Changing an antibody Fv against a Campylobacter upsaliensis AMP-binding enzyme

Target sequence: ELGEIEAVLNSHEKIKNSACIFKDDKLIAFYESEEELDLKGFCKQKLPPYMIASSFVRVEKFTLNANGKIDRKILSERA

Starting Fv, numbered sequentially along each chain: VH: QVQLVQSGAEVRKPGASTKVSCKASGYTFTDYYMHWVRQAPGQGLEWMGIIVPDDGGTTYAQKLQGRVTMTRDTSTSTVYMELSSLRSEDTAVYYCARQLKSEDSHSVAFDYWGQGTLVTVSS VL: QSVLTQPSSVSGTPGQRVTISCSGSSSNIALMGANWYQQLPGTAPKLLIYGRNKRASGVPDRFSGSKSGTSASLAISGLQSEDEADYYCAAVDYSLPDLVFGGGTKLTVL

Structure prediction before any mutation:
Amino acid sequence: ELGEIEAVLNSHEKIKNSACIFKDDKLIAFYESEEELDLKGFCKQKLPPYMIASSFVRVEKFTLNANGKIDRKILSERA
Amino acid sequence: QVQLVQSGAEVRKPGASTKVSCKASGYTFTDYYMHWVRQAPGQGLEWMGIIVPDDGGTTYAQKLQGRVTMTRDTSTSTVYMELSSLRSEDTAVYYCARQLKSEDSHSVAFDYWGQGTLVTVSS
Amino acid sequence: QSVLTQPSSVSGTPGQRVTISCSGSSSNIALMGANWYQQLPGTAPKLLIYGRNKRASGVPDRFSGSKSGTSASLAISGLQSEDEADYYCAAVDYSLPDLVFGGGTKLTVL
Repeated sequence: ELGEIEAVLNSHEKIKNSACIFKDDKLIAFYESEEELDLKGFCKQKLPPYMIASSFVRVEKFTLNANGKIDRKILSERA
Repeated sequence: QVQLVQSGAEVRKPGASTKVSCKASGYTFTDYYMHWVRQAPGQGLEWMGIIVPDDGGTTYAQKLQGRVTMTRDTSTSTVYMELSSLRSEDTAVYYCARQLKSEDSHSVAFDYWGQGTLVTVSS
Repeated sequence: QSVLTQPSSVSGTPGQRVTISCSGSSSNIALMGANWYQQLPGTAPKLLIYGRNKRASGVPDRFSGSKSGTSASLAISGLQSEDEADYYCAAVDYSLPDLVFGGGTKLTVL
């Protein structure tokens, strides 16, 4: 249930889509964009401190599962 | 020697406001987040909100939005919690609590607590 | 009222192992587990466990924490009379999003 974080990231004009996961007790935000972005400050303006990701990882395009949704299992393996 | 020392007990009437202080010592005040937690008599713990002492940013519990304000004074290493429009159900012990700093975890845990401040709301 | 559900009471005898459960959801316990606090009568809470299974400084190793799915558990082995206290689980609920506490469990040592 990390949808509020993803909604904030998706409001960024240069982000096409986003997905957050917890791995190794850390919050990791993946974002689909054509360029590397500095997102920590952007998120700090819009989210409580405990919702600020520990790291932000750019992807060119998300891999989708059979249901047409972002494949979060692959993101956990990649992180 | 981390210490969080809170202001003394208060008695207020319904509709009034209360402002509780929490003075921190023994560590770098702006390096740690501070939370407020209250406990009504015979009841459990209830989270009220978080303040970031470095920039003054706050986030409040959903049920208390509009009635609670948290501030800080970095020159005195003190945080404040003000609760307005008091009701009898606001009678509680109010605690400040420092967020534990951990490199290995995103966990939000409180390693040091103030002694508590009893606020009684009675008509 | 509580997003996190704990039994209201648990009891044991000295030397026994007891467990206290904390039932949550996919928006809280499942993500990071729970933190655990001990509260002796008339005192502020004391941190026991954070990051689901890490002991706070000075906490004896007979206290341990774990999670399974949407539930967390605090275990106390070698129960002692001074363990008689109230115990609270806590977690961030990312759907609210608030920090939440369980309703508390009174541990009685018989």

All structures here are predicted, and each outcome rests on a score computed from them, not on a measurement.

1. Q: What does VH D104->Y in CDR-H3 do to the starting design, our baseline? A: The score is essentially unchanged. Aspartate only grazes target D24, D25 and K26, while tyrosine rests against D25. Removing a negative charge near two others might be expected to help, but the baseline stays.

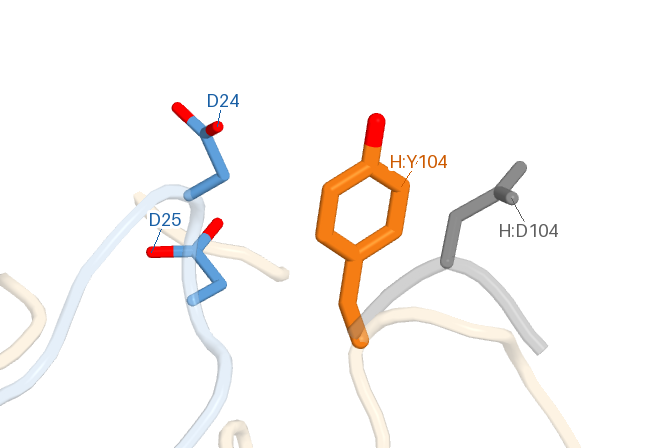
VH D104->Y beside target D24 and D25, with the old side chain gray, the new one orange and target residues blue. Throughout, dashed lines are the polar contacts of just the one model drawn; some don't hold up in repeat predictions, and the text doesn't count them.

2. Q: How do VH H106->F in CDR-H3 and VL P97->Y in CDR-L3 fare together? A: The variant is inferior by the score. Phenylalanine keeps the main-chain hydrogen bond to target D25 but cannot make histidine's side-chain bonds to target S54 and the Y50 backbone. VL Y97 adds contact with target E4. The lost polar bonds may outweigh that gain, though neither change is isolated.

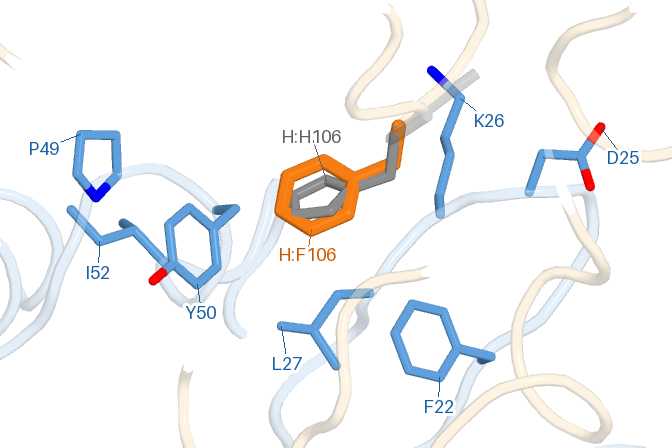
VH H106->F with target F22, D25, K26, L27, P49, Y50 and I52.

3. Q: What follows from VH T59->S in CDR-H2 with VL Y94->V in CDR-L3? A: By the score, the pair is inferior. Serine still meets target P48, as threonine does. VL Y94 lies against target L2, F22 and M51 and hydrogen-bonds to the Y50 backbone, whereas valine reaches only M51. Poorer coverage of this hydrophobic patch is the likelier cause.

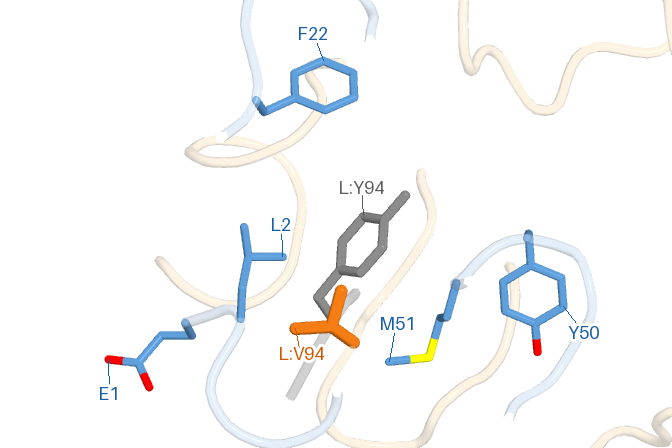
VL Y94->V with target E1, L2, F22, Y50 and M51.

4. Q: What about VL Y94->F alone? A: It scores about level with the baseline, which stays. Phenylalanine lacks the hydroxyl for the bond to target Y50, but still covers L2, F22 and M51 and adds I5. The ring appears to matter more than the hydroxyl.

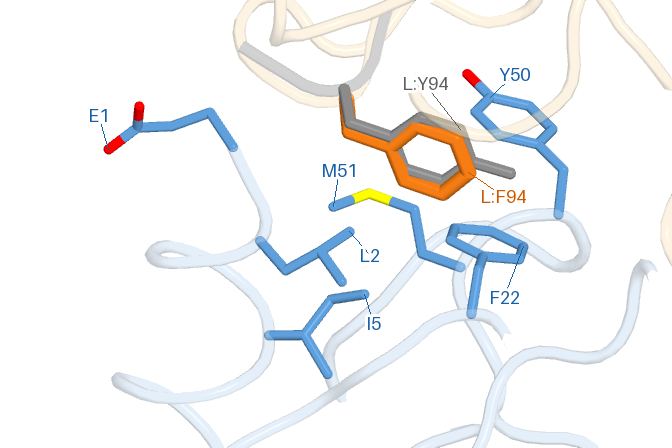
VL Y94->F with target E1, L2, I5, F22, Y50 and M51.

5. Q: What happens with VL Y94->K and VL P97->F? A: This variant is far inferior by the score. The prediction cannot place it reliably on the target, so no new contacts can be read. A charge facing the hydrophobic patch could be responsible, as could replacing the loop's rigid proline with a bulky ring.

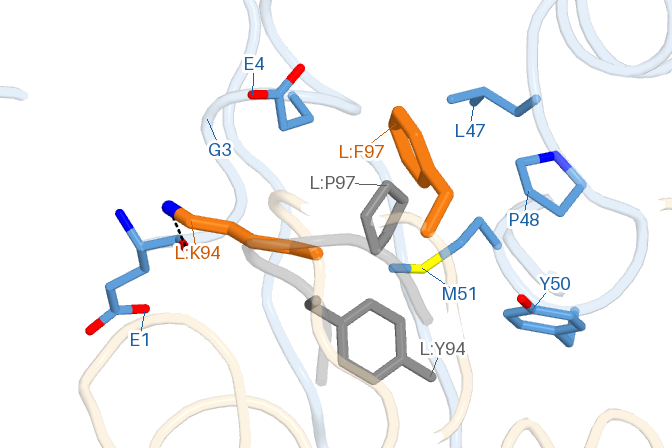
VL Y94->K and P97->F with target E1, G3, E4, L47, P48, Y50 and M51.

6. Q: How does VL M32->L in CDR-L1 compare? A: It is superior by the score and becomes the baseline. Both side chains touch target F22 and D25, so the contacts do not explain the gain. The branched, less flexible leucine may simply fit better.

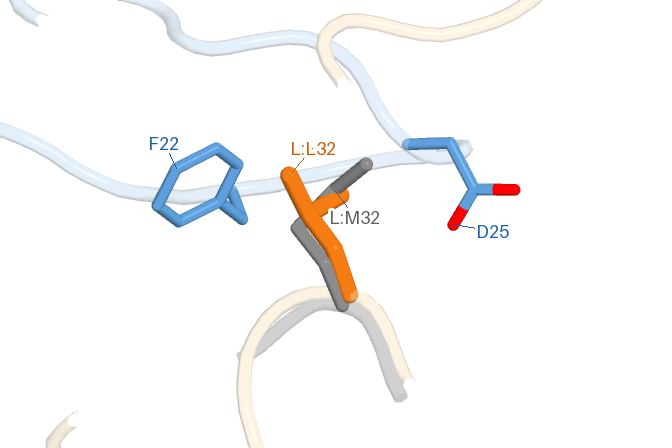
VL M32->L with target F22 and D25.

7. Q: What comes of VL L32->S with VL P97->V? A: The score rates the result inferior. Serine keeps target F22 but loses D25, while valine retains proline's contacts and adds target P48. Two hydrogen bonds also disappear, VH H106 to target S54 and VL Y94 to target Y50. Either change could have disturbed the fit.

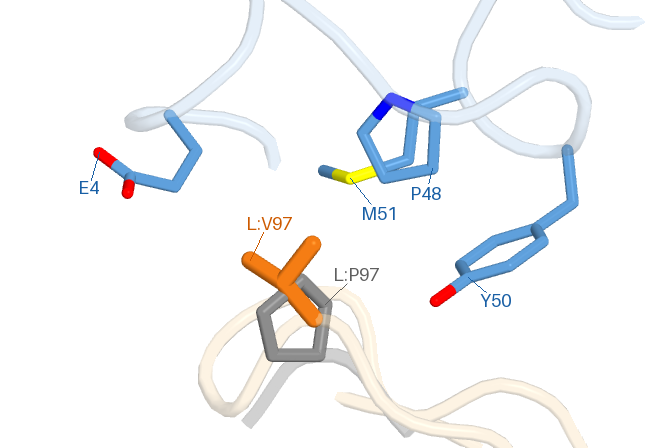
VL P97->V with target E4, P48, Y50 and M51.

8. Q: How do VH T59->F and VH H106->Q perform? A: Together they are superior by the score, and both enter the baseline. Phenylalanine extends threonine's contact with target P48 to L47 and P49 in the same loop. Glutamine gives up histidine's contacts with target F22, Y50 and S54, but hydrogen-bonds to the backbone of L27 and I52. Its amide can both donate and accept, which suits exposed main chain. The credit cannot be divided.

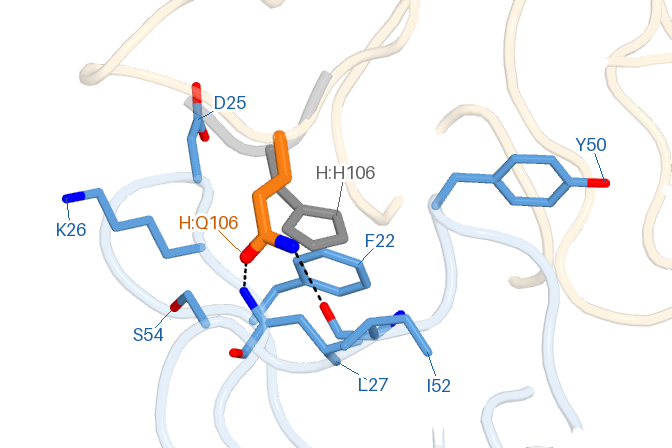
VH H106->Q with target F22, D25, K26, L27, Y50, I52 and S54.

9. Q: Where do VH Q106->H and VL L32->D leave the design? A: They leave it far inferior by the score. Histidine trades the bonds to target L27 and I52 for one to Y50. Aspartate keeps target F22 but loses D25, whose like charge may repel it. Since histidine served in earlier baselines, aspartate is the stronger suspect, although it is not tested alone.

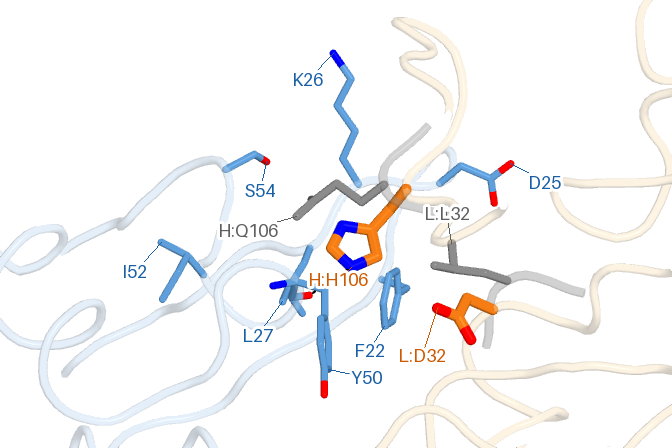
VH Q106->H and VL L32->D with target F22, D25, K26, L27, Y50, I52 and S54.

10. Q: What is the effect of VH I50->S in CDR-H2? A: The score marks it far inferior. Isoleucine sits against target P49, which the small, polar serine hardly reaches. So large a drop from one change suggests that nonpolar bulk against this proline is central to the predicted binding.

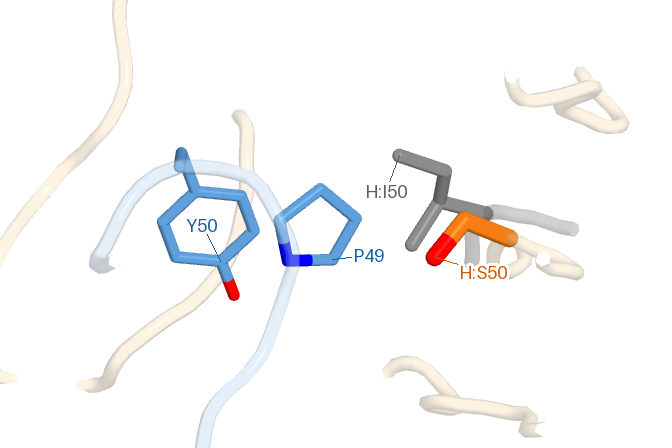
VH I50->S with target P49 and Y50.

11. Q: What results from VH F59->I with VL S95->H in CDR-L3? A: An inferior score. Isoleucine holds target P48 but loses L47 and P49. Serine only brushes target E1 and E4, and histidine finds no consistent partner, so the loss more plausibly comes from VH.

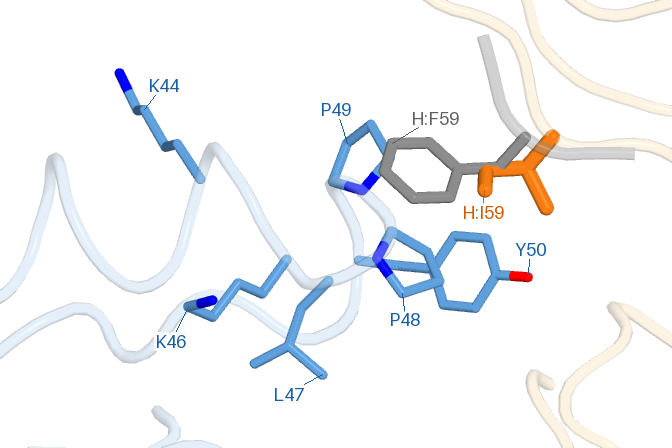
VH F59->I with target K44, K46, L47, P48, P49 and Y50.

12. Q: And VH F59->I by itself? A: It too is inferior by the score, so this change is enough to cause a loss. Contact again narrows to target P48, and VL P97 loses target E4. A flat ring seems to suit this proline-rich loop better than a branched aliphatic side chain.

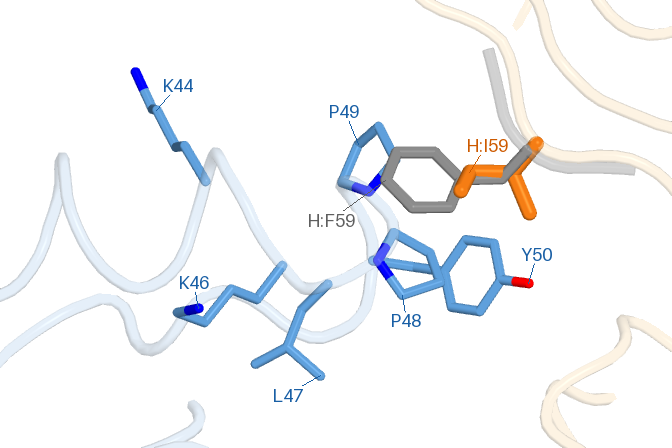
VH F59->I, made alone, with target K44, K46, L47, P48, P49 and Y50.

13. Q: How does VL V92->A in CDR-L3 fare? A: Judged by the score, it is inferior. Alanine still touches target Y50, but with less surface. Other contacts shift, with VH F59 losing target P49 and VL P97 losing target E4, so valine may help seat the whole interface.

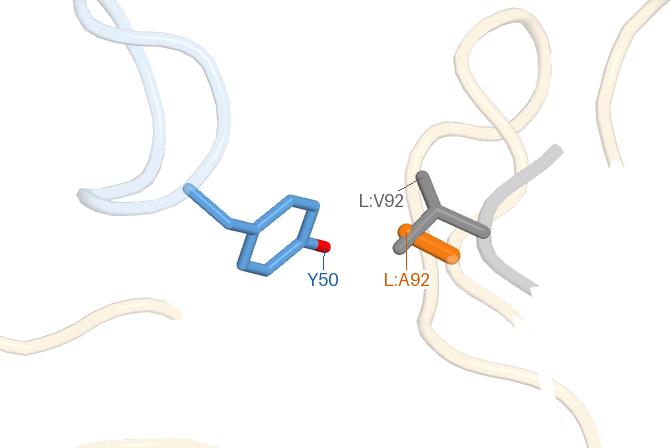
VL V92->A with target Y50.

14. Q: What do VL P97->R and VL L99->Y, both in CDR-L3, produce? A: A superior variant by the score, and both carry into the baseline. Arginine keeps proline's contact with target M51 and main-chain bond to Y50. Its long, positive side chain also forms a salt bridge with target E4, hydrogen-bonds to the K46 backbone and lies along P48. VL residue 99 merely skims target Y50 before and after, so arginine probably drives the gain, though it is not isolated. The gain comes despite losing the VL K54 salt bridge to target D25 and the VL Y94 bond to target Y50.

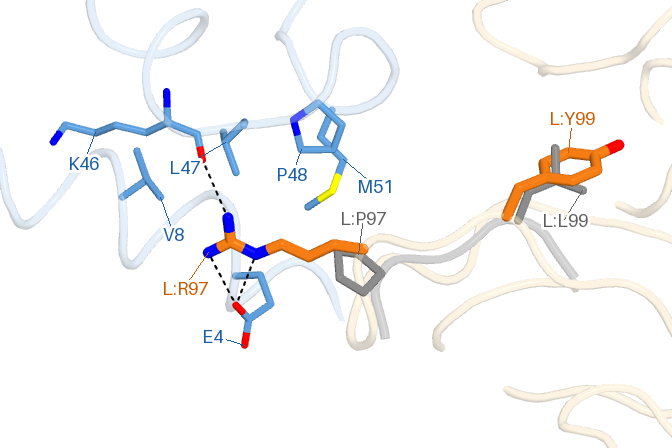
VL P97->R and L99->Y with target E4, V8, K46, L47, P48 and M51.

15. Q: What does VH E103->Q in CDR-H3 do? A: The score hardly moves, and the baseline stays. Both residues hydrogen-bond to target K26 through their own backbone, which probably makes the side-chain charge unimportant.

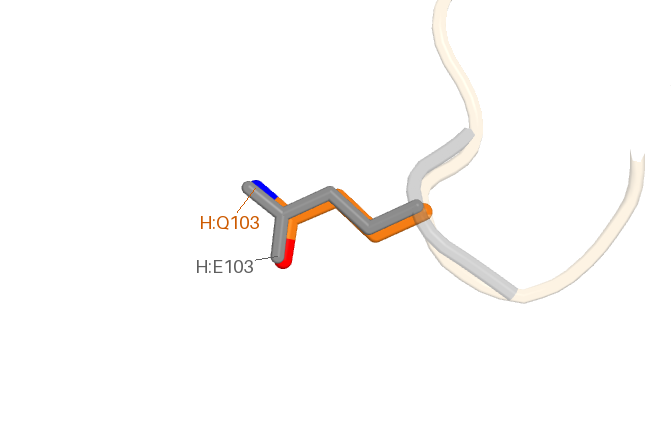
VH E103->Q, with no target residue near enough to be drawn.

16. Q: How does VH F59->Y compare? A: The two are comparable by the score, and phenylalanine stays. In this baseline either ring lies on target P48, and the added hydroxyl finds no partner.

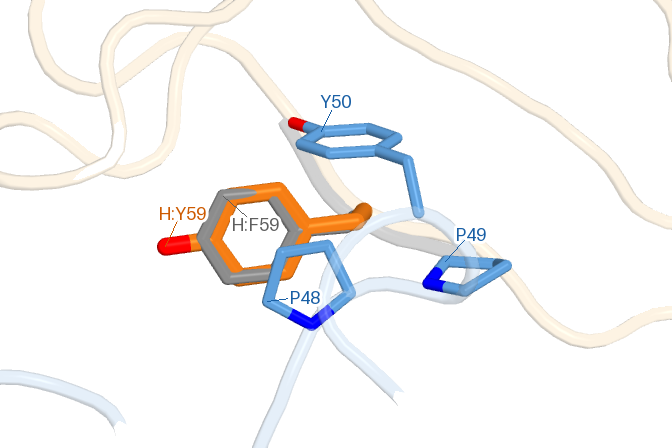
VH F59->Y with target P48, P49 and Y50.

The best design is variant 14, which carries VH T59->F and H106->Q with VL M32->L, P97->R and L99->Y. It is far superior to the start by the score, and its interface is predicted with confidence.

Final sequences: VH: QVQLVQSGAEVRKPGASTKVSCKASGYTFTDYYMHWVRQAPGQGLEWMGIIVPDDGGTFYAQKLQGRVTMTRDTSTSTVYMELSSLRSEDTAVYYCARQLKSEDSQSVAFDYWGQGTLVTVSS VL: QSVLTQPSSVSGTPGQRVTISCSGSSSNIALLGANWYQQLPGTAPKLLIYGRNKRASGVPDRFSGSKSGTSASLAISGLQSEDEADYYCAAVDYSLRDYVFGGGTKLTVL

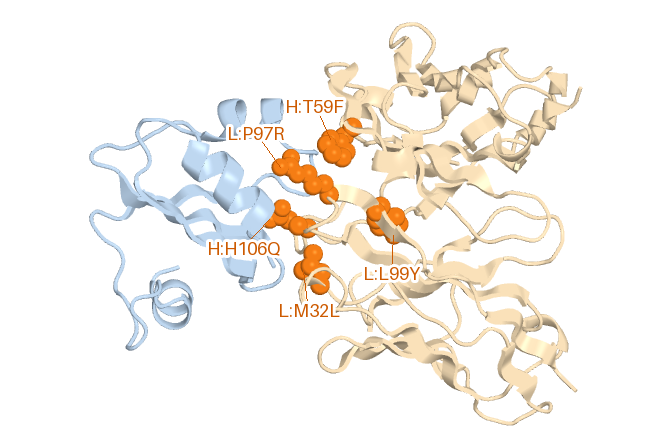
The whole final complex, with the target pale blue, the binder pale orange and side chains that differ from the start as orange spheres.

The predictions favor nonpolar cover for the target's P48 to M51 loop: an aromatic ring at VH 59 on P48, VH Y33 and I50 on P49, and VH W47, VH V108 and VL V92 around Y50. They also favor an aromatic at VL 94 over target L2, F22 and M51, and leucine at VL 32 beside target F22.

Among polar contacts, the favored design uses glutamine at VH 106 to bond with target L27, I52 and S54, and arginines at VL 52 and VL 97 to pair with target D25 and E4. The changes tried at VH 103 and 104 make little difference.

The predictions argue against shrinking VH I50 or VL V92 and against isoleucine at VH 59. Less certainly, since these come only from paired changes, they disfavor valine or lysine at VL 94, serine or aspartate at VL 32, aromatics at VL 97 and phenylalanine at VH 106.